# A nanobody at the strand edge of a Sphingomonas DUF2158 protein

A tryptophan marks this site on the DUF2158 domain-containing protein from Sphingomonas. Around it lie leucine and phenylalanine side chains and a strand carrying both acidic and basic residues. The binder is a 126-residue nanobody, numbered sequentially along its chain, as is the target. All structures here are computed models, so every effect on binding is a prediction rather than a measurement.

Target sequence: MSEFVKGDTVKLKSSGPVMTVTNVGENYGTPTVWTTWFDGQKKLEGDFPPEALEKYSKPDRSARISSF

Starting nanobody: EVQLQASGGGLVQAGGSLRLSCAASGRTSSLDAMAWFRQAPGKEREFVTAIYLIIGGTSYTDSVKGRFTISRDNAKNTVYLEMNSLKPEDTAVYYCATVLIGGDPFSTRAEDWDYWGQGTQVTVSS

The predicted pose of the binder on its target:
């Protein structure tokens, strides 16, 4: 089972947009994560290997404040 | 120093299919992604689909999802666009483009792509 589930917020480990997982499964036997995101008003759909993705969370503002 | 040759366009009736090809030559070892854009008469060039050569995966604009499939042949540095269930709205000049490692392969903005092929006309009649 993938570490990702439908509804997760993810991004590519290399760079790229923040995306929402729309499905997880296999594409012809190959593990695949399907995503969607917007570039302005344009909706995009993608499919990526799970190993290229990581879960995304907003930057931790308390970490910057706590560095006192 | 990368040359792109797009081909495979033509005239087809609505509901029909076409397969476009984009062959890359020259200094191709540094390509990060290849994409198809299209430009309809009187409109700006718009992103259609991309294939990510380093990380793997593909992306599509919403209007072509389920109808268009991008794929590649690594042995020949060629990408393909299989277009099915074509609609009159798909009528456009189709351009392939590449971006080098160091660029932004996830951009849908034409100006962020490094090399461009000549266009190939796709015309879908009703």

Initially, the binder's T58, Y60 and D62 form backbone hydrogen bonds with the target's D47, E45 and K43, respectively. In the binder's CDR2, Y52 and I55 meet target F48, and S59 rests against the tryptophan, W37. In CDR3, F106 lies by target L12 and T108 reaches target D39. Each step modifies the running best, beginning with this design.

## Around target W37 and D39

Step 1. S59Y in CDR2 is predicted to disfavor binding. The serine touches target W37, whereas the tyrosine variant cannot be placed reliably on the target. A large ring may be hard to fit beside the paired backbones.

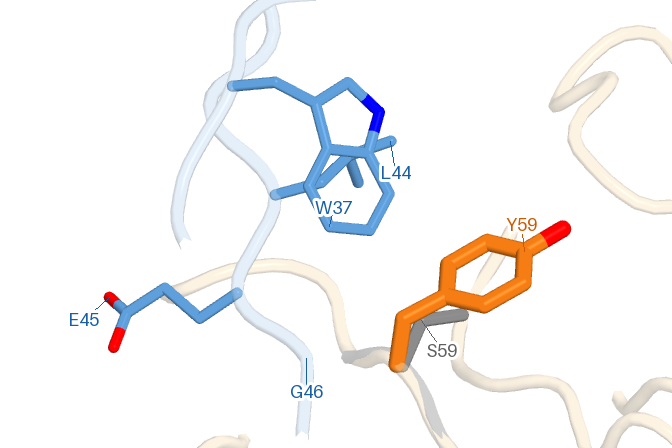
S59Y near target W37, L44, E45 and G46, with the old side chain gray, the new one orange and target residues blue. These views use one predicted model apiece and draw its polar contacts as dashes; the discussion ignores those that don't recur across predictions.

Step 2. With T108D in CDR3, predicted binding worsens greatly. The threonine hydrogen-bonds to target D39 and contacts target L44; the variant has no dependable bound model. A carboxylate would plausibly repel D39 and suit the leucine poorly.

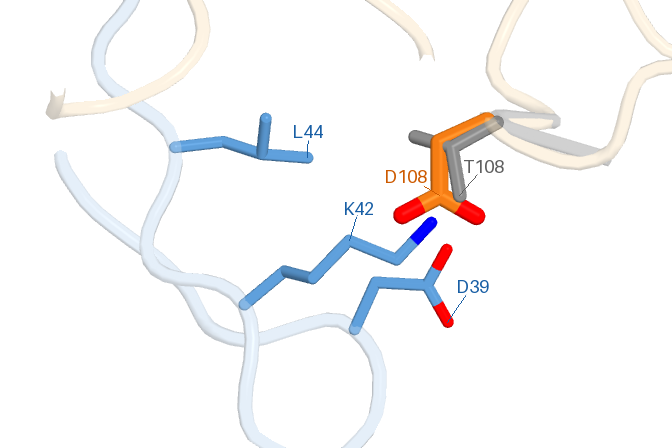
T108D, laid onto the earlier design's pose, with target D39, K42 and L44.

Step 3. The T108N variant loses much predicted strength against the running best, and its placement is also uncertain. Asparagine is neutral, so charge cannot explain both losses. Both replacements lack threonine's branched shape and methyl group, which may matter beside target L44.

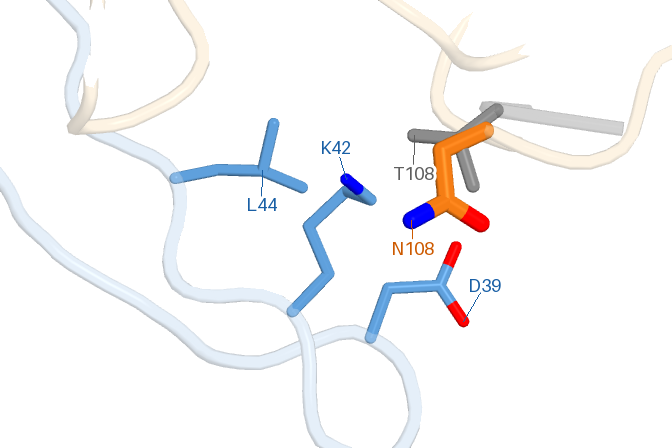
T108N with target D39, K42 and L44.

## The strand edge and the nonpolar patch

Step 4. T58H in CDR2 strongly favors binding in the model. Histidine preserves threonine's backbone pairing and additional hydrogen bond with target D47, and also lies closely against that residue. The ring probably covers more surface while remaining a good polar partner for the acid. H58 enters the running best.

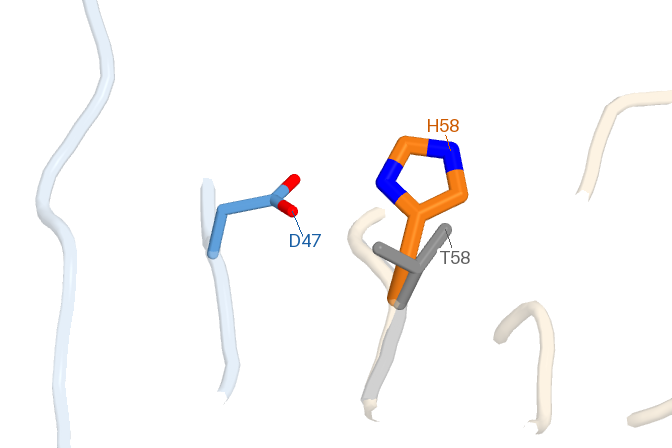
T58H with target D47.

Step 5. For F106M in CDR3, the prediction is that binding improves. Phenylalanine contacts target L12, S15, G16 and P17. Methionine gives up S15, retains the others and reaches target W37 and F48, suggesting that a flexible chain follows this nonpolar surface better than a rigid ring. M106 is carried forward.

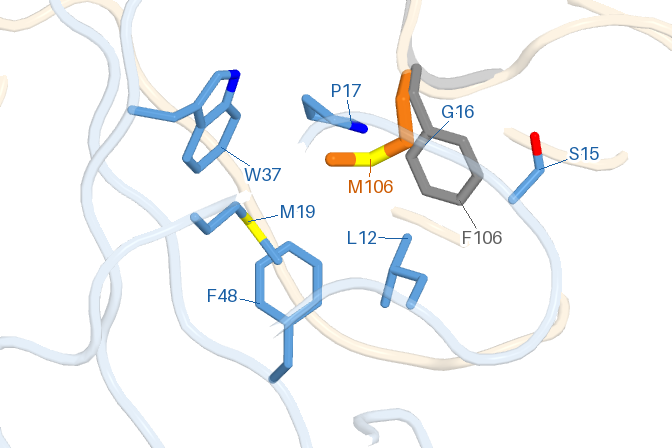
F106M with target L12, S15, G16, P17, M19, W37 and F48.

Step 6. The S59I variant is modelled to bind less strongly than the running best. Isoleucine keeps the contact with target W37 and adds target G46, while binder T108 gains a hydrogen bond to target K42. However, binder E46 loses its salt bridge to K42, and binder I55 leaves target F48. These wider shifts may outweigh the local gain.

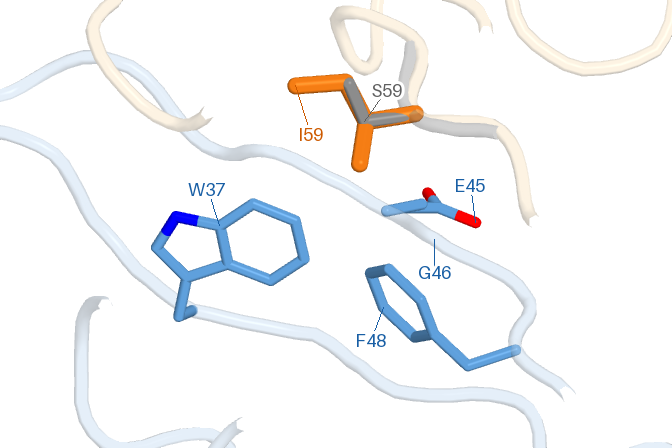
S59I with target W37, E45, G46 and F48.

Step 7. Y52F+I55Y in CDR2 is expected to disfavor binding. Binder position 52 still meets target F48 without its hydroxyl, but position 55 exchanges target L12 and F48 for target A52. Binder M106 gains target M19, and the salt bridge from binder E46 to target K42 disappears. Leaving the larger nonpolar partners may be costly, though neither substitution can be blamed individually.

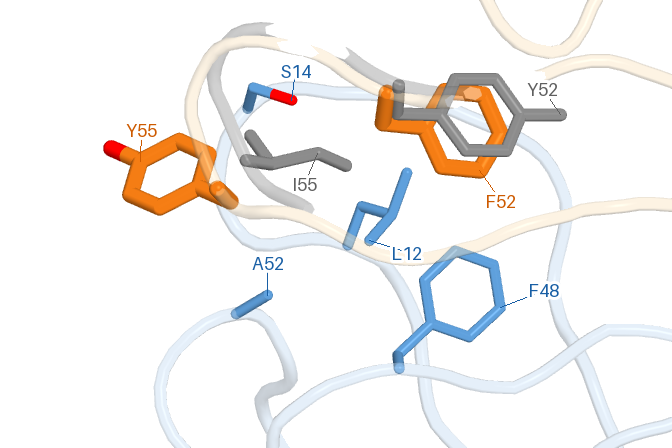
Y52F+I55Y with target L12, S14, F48 and A52.

Step 8. With G57M in CDR2, computed binding worsens sharply. Glycine only grazes target D47, F48 and P49, and the methionine variant finds no trustworthy placement. The loop may need glycine's backbone freedom or simply lack room for a side chain.

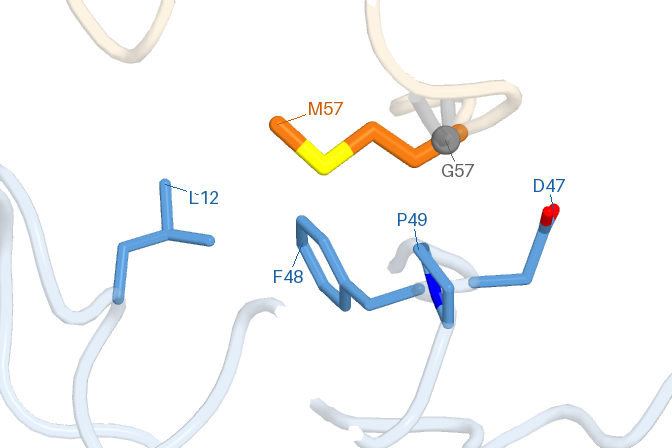
G57M with target L12, D47, F48 and P49.

## The flanks of target L44 and F48

Step 9. The T108V variant roughly keeps the predicted strength of the running best. Valine cannot make threonine's hydrogen bond to target D39, yet it nestles against both D39 and target L44. Read alongside the aspartate and asparagine results, this suggests that a compact, branched shape matters more than the hydroxyl. T108 stays.

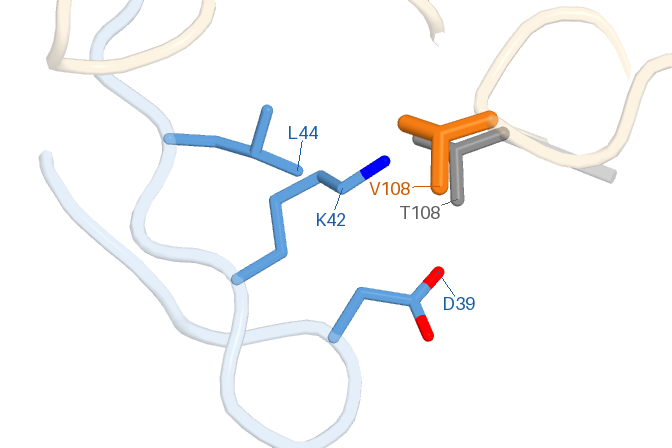
T108V with target D39, K42 and L44.

Step 10. Y52L+S59I in CDR2 is predicted to favor binding. Leucine takes over tyrosine's contact with target F48, and isoleucine takes over serine's with target W37. Binder T61 gains target L44, while binder I55 loses F48. Because S59I alone sets the same design back, the difference depends on L52, perhaps because a smaller side chain lets the loop settle. Y52L is not tested alone, so whether I59 helps remains unknown. Both enter the running best.

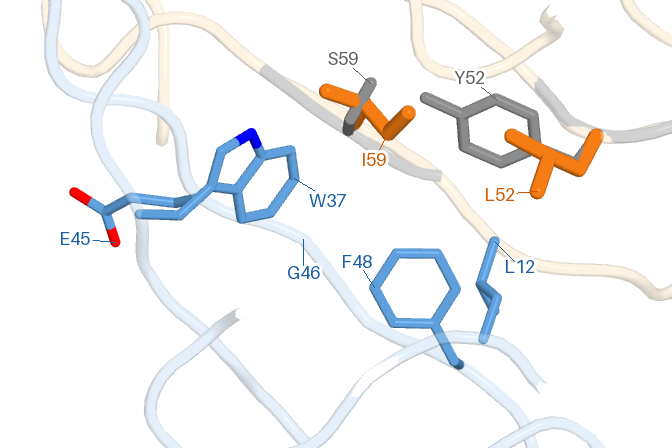
Y52L+S59I with target L12, W37, E45, G46 and F48.

Step 11. For I59F+T108H, spanning CDR2 and CDR3, modelled binding worsens. Phenylalanine remains against target W37. Histidine preserves the hydrogen bond to target D39 and the contact with L44, and fits closely against D39 and K42. Binder Y60 gains contacts with target E45, G46 and D47, but binder T61 loses L44. The largely richer contacts do not explain the decline.

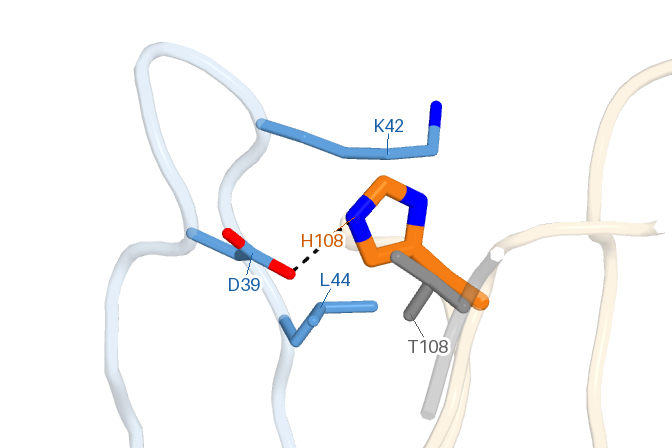
T108H with target D39, K42 and L44.

Step 12. The L52F+M106I variant loses predicted strength against the running best. Binder F52 adds target L12 to its F48 contact, while binder I55 loses L12. Isoleucine at 106 retains target L12, P17 and W37 but misses G16 and F48. Its shorter reach is a plausible cause, although the ring at 52 may contribute.

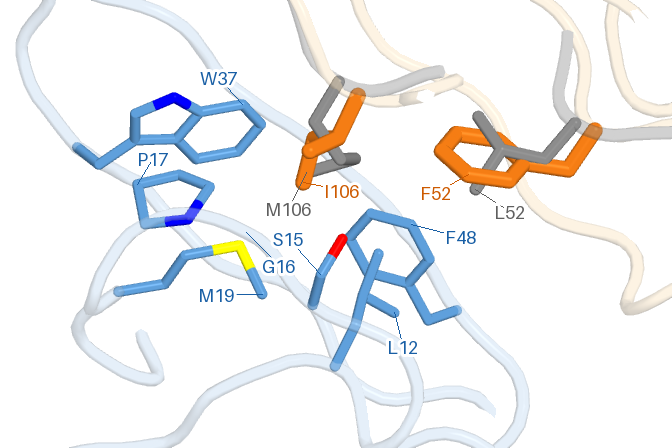
L52F+M106I with target L12, S15, G16, P17, M19, W37 and F48.

## CDR2 along the target's aromatic residues

Step 13. G57R is expected to disfavor binding strongly. Where glycine skims target D47, F48 and P49, arginine leaves the binding arrangement unresolved, despite offering a charge opposite to D47. Since neutral methionine fares similarly, space or backbone geometry is the likelier constraint.

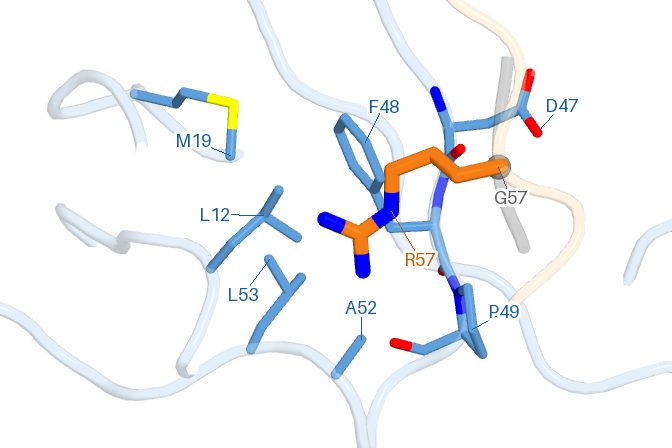
G57R, laid onto the earlier design's pose, with target L12, M19, D47, F48, P49, A52 and L53.

Step 14. With I59R, predicted binding worsens greatly. Arginine keeps isoleucine's contact with target W37 and extends to target F48. Although arginine can interact well with aromatic rings, here it gains no salt bridge, and its length and partly buried charge may carry a penalty.

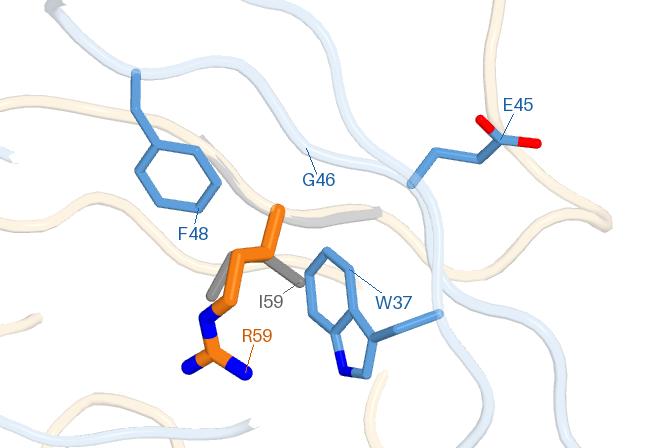
I59R with target W37, E45, G46 and F48.

Step 15. The L52Y+I59F variant falls far below the running best in computed strength. The restored tyrosine touches target L12 as well as F48, and phenylalanine stays against target W37. Binder T61 loses target L44, as in the earlier variant containing F59. The rings may crowd the interface, but their effects cannot be separated.

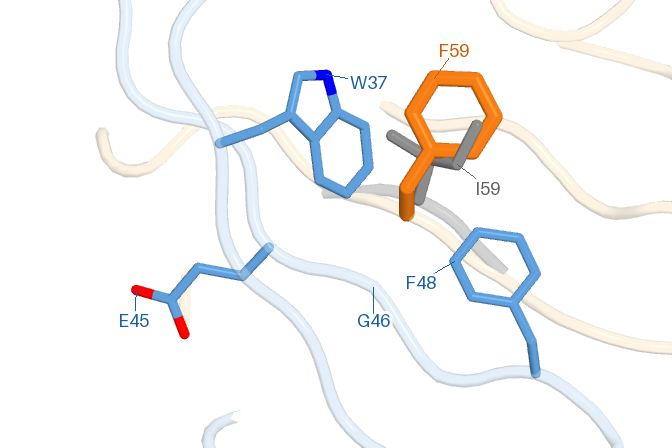
I59F with target W37, E45, G46 and F48.

Step 16. L52W+G56Y in CDR2 disfavors binding in the model. Tryptophan adds target L12 to the F48 contact. Binder position 56, which as glycine brushes target F48 and P49, now reaches target T30. Binder I59 gains F48, while binder I55 loses L12. The added bulk may rearrange the loop without improving its fit, and either substitution could be responsible.

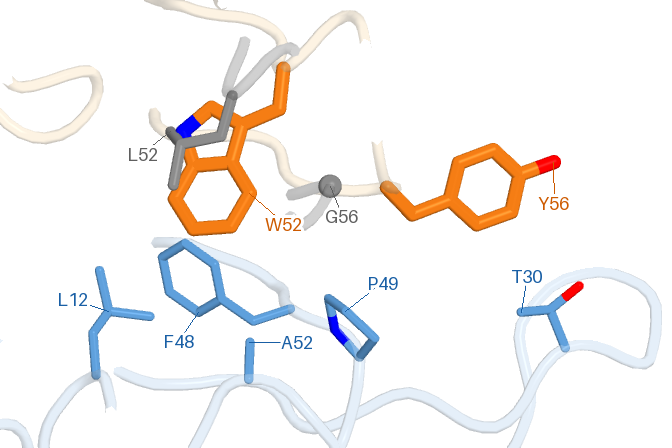
L52W+G56Y with target L12, T30, F48, P49 and A52.

## What the site asks of a binder

The best design overall comes from step 10 and carries Y52L+T58H+S59I+F106M. Its modelled interface is confident, and its predicted binding is far better than that of the starting nanobody.

Final nanobody: EVQLQASGGGLVQAGGSLRLSCAASGRTSSLDAMAWFRQAPGKEREFVTAILLIIGGHIYTDSVKGRFTISRDNAKNTVYLEMNSLKPEDTAVYYCATVLIGGDPMSTRAEDWDYWGQGTQVTVSS

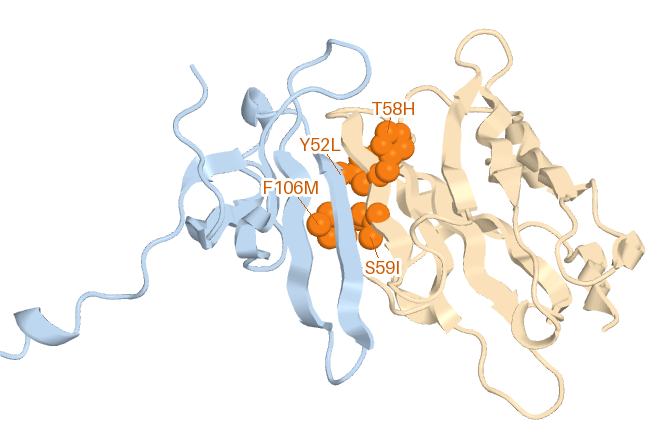
The final complex, with the target pale blue, the binder pale orange and side chains that differ from the start as orange spheres.

The predictions favor a binder that pairs its backbone with the target's strand through positions 58, 60 and 62, with histidine at 58 both covering and hydrogen-bonding to target D47. In the final model, the framework supports this pairing: binder E46 and K65 form salt bridges with target K42 and E45, and binder F47 and T61 lie against target L44.

Across the nonpolar patch, the predictions favor aliphatic side chains. Flexible methionine at binder position 106 spans target L12, P17, W37 and F48. Leucine at 52 meets F48, isoleucine at 55 meets L12, and isoleucine at 59 rests on W37, though it is supported only in combination with L52. Position 108 suits a small, branched residue, threonine or valine, beside target D39 and L44.

The models argue against replacing binder G57 with a long side chain, placing aspartate or asparagine at 108, and putting tyrosine or arginine at 59. Introducing rings at 52, 55 or 56, or phenylalanine at 59, also accompanies poorer predicted binding, though only in paired substitutions. On this surface, additional contacts alone are a poor guide, and the predictions appear to reward side chains that fit the available space.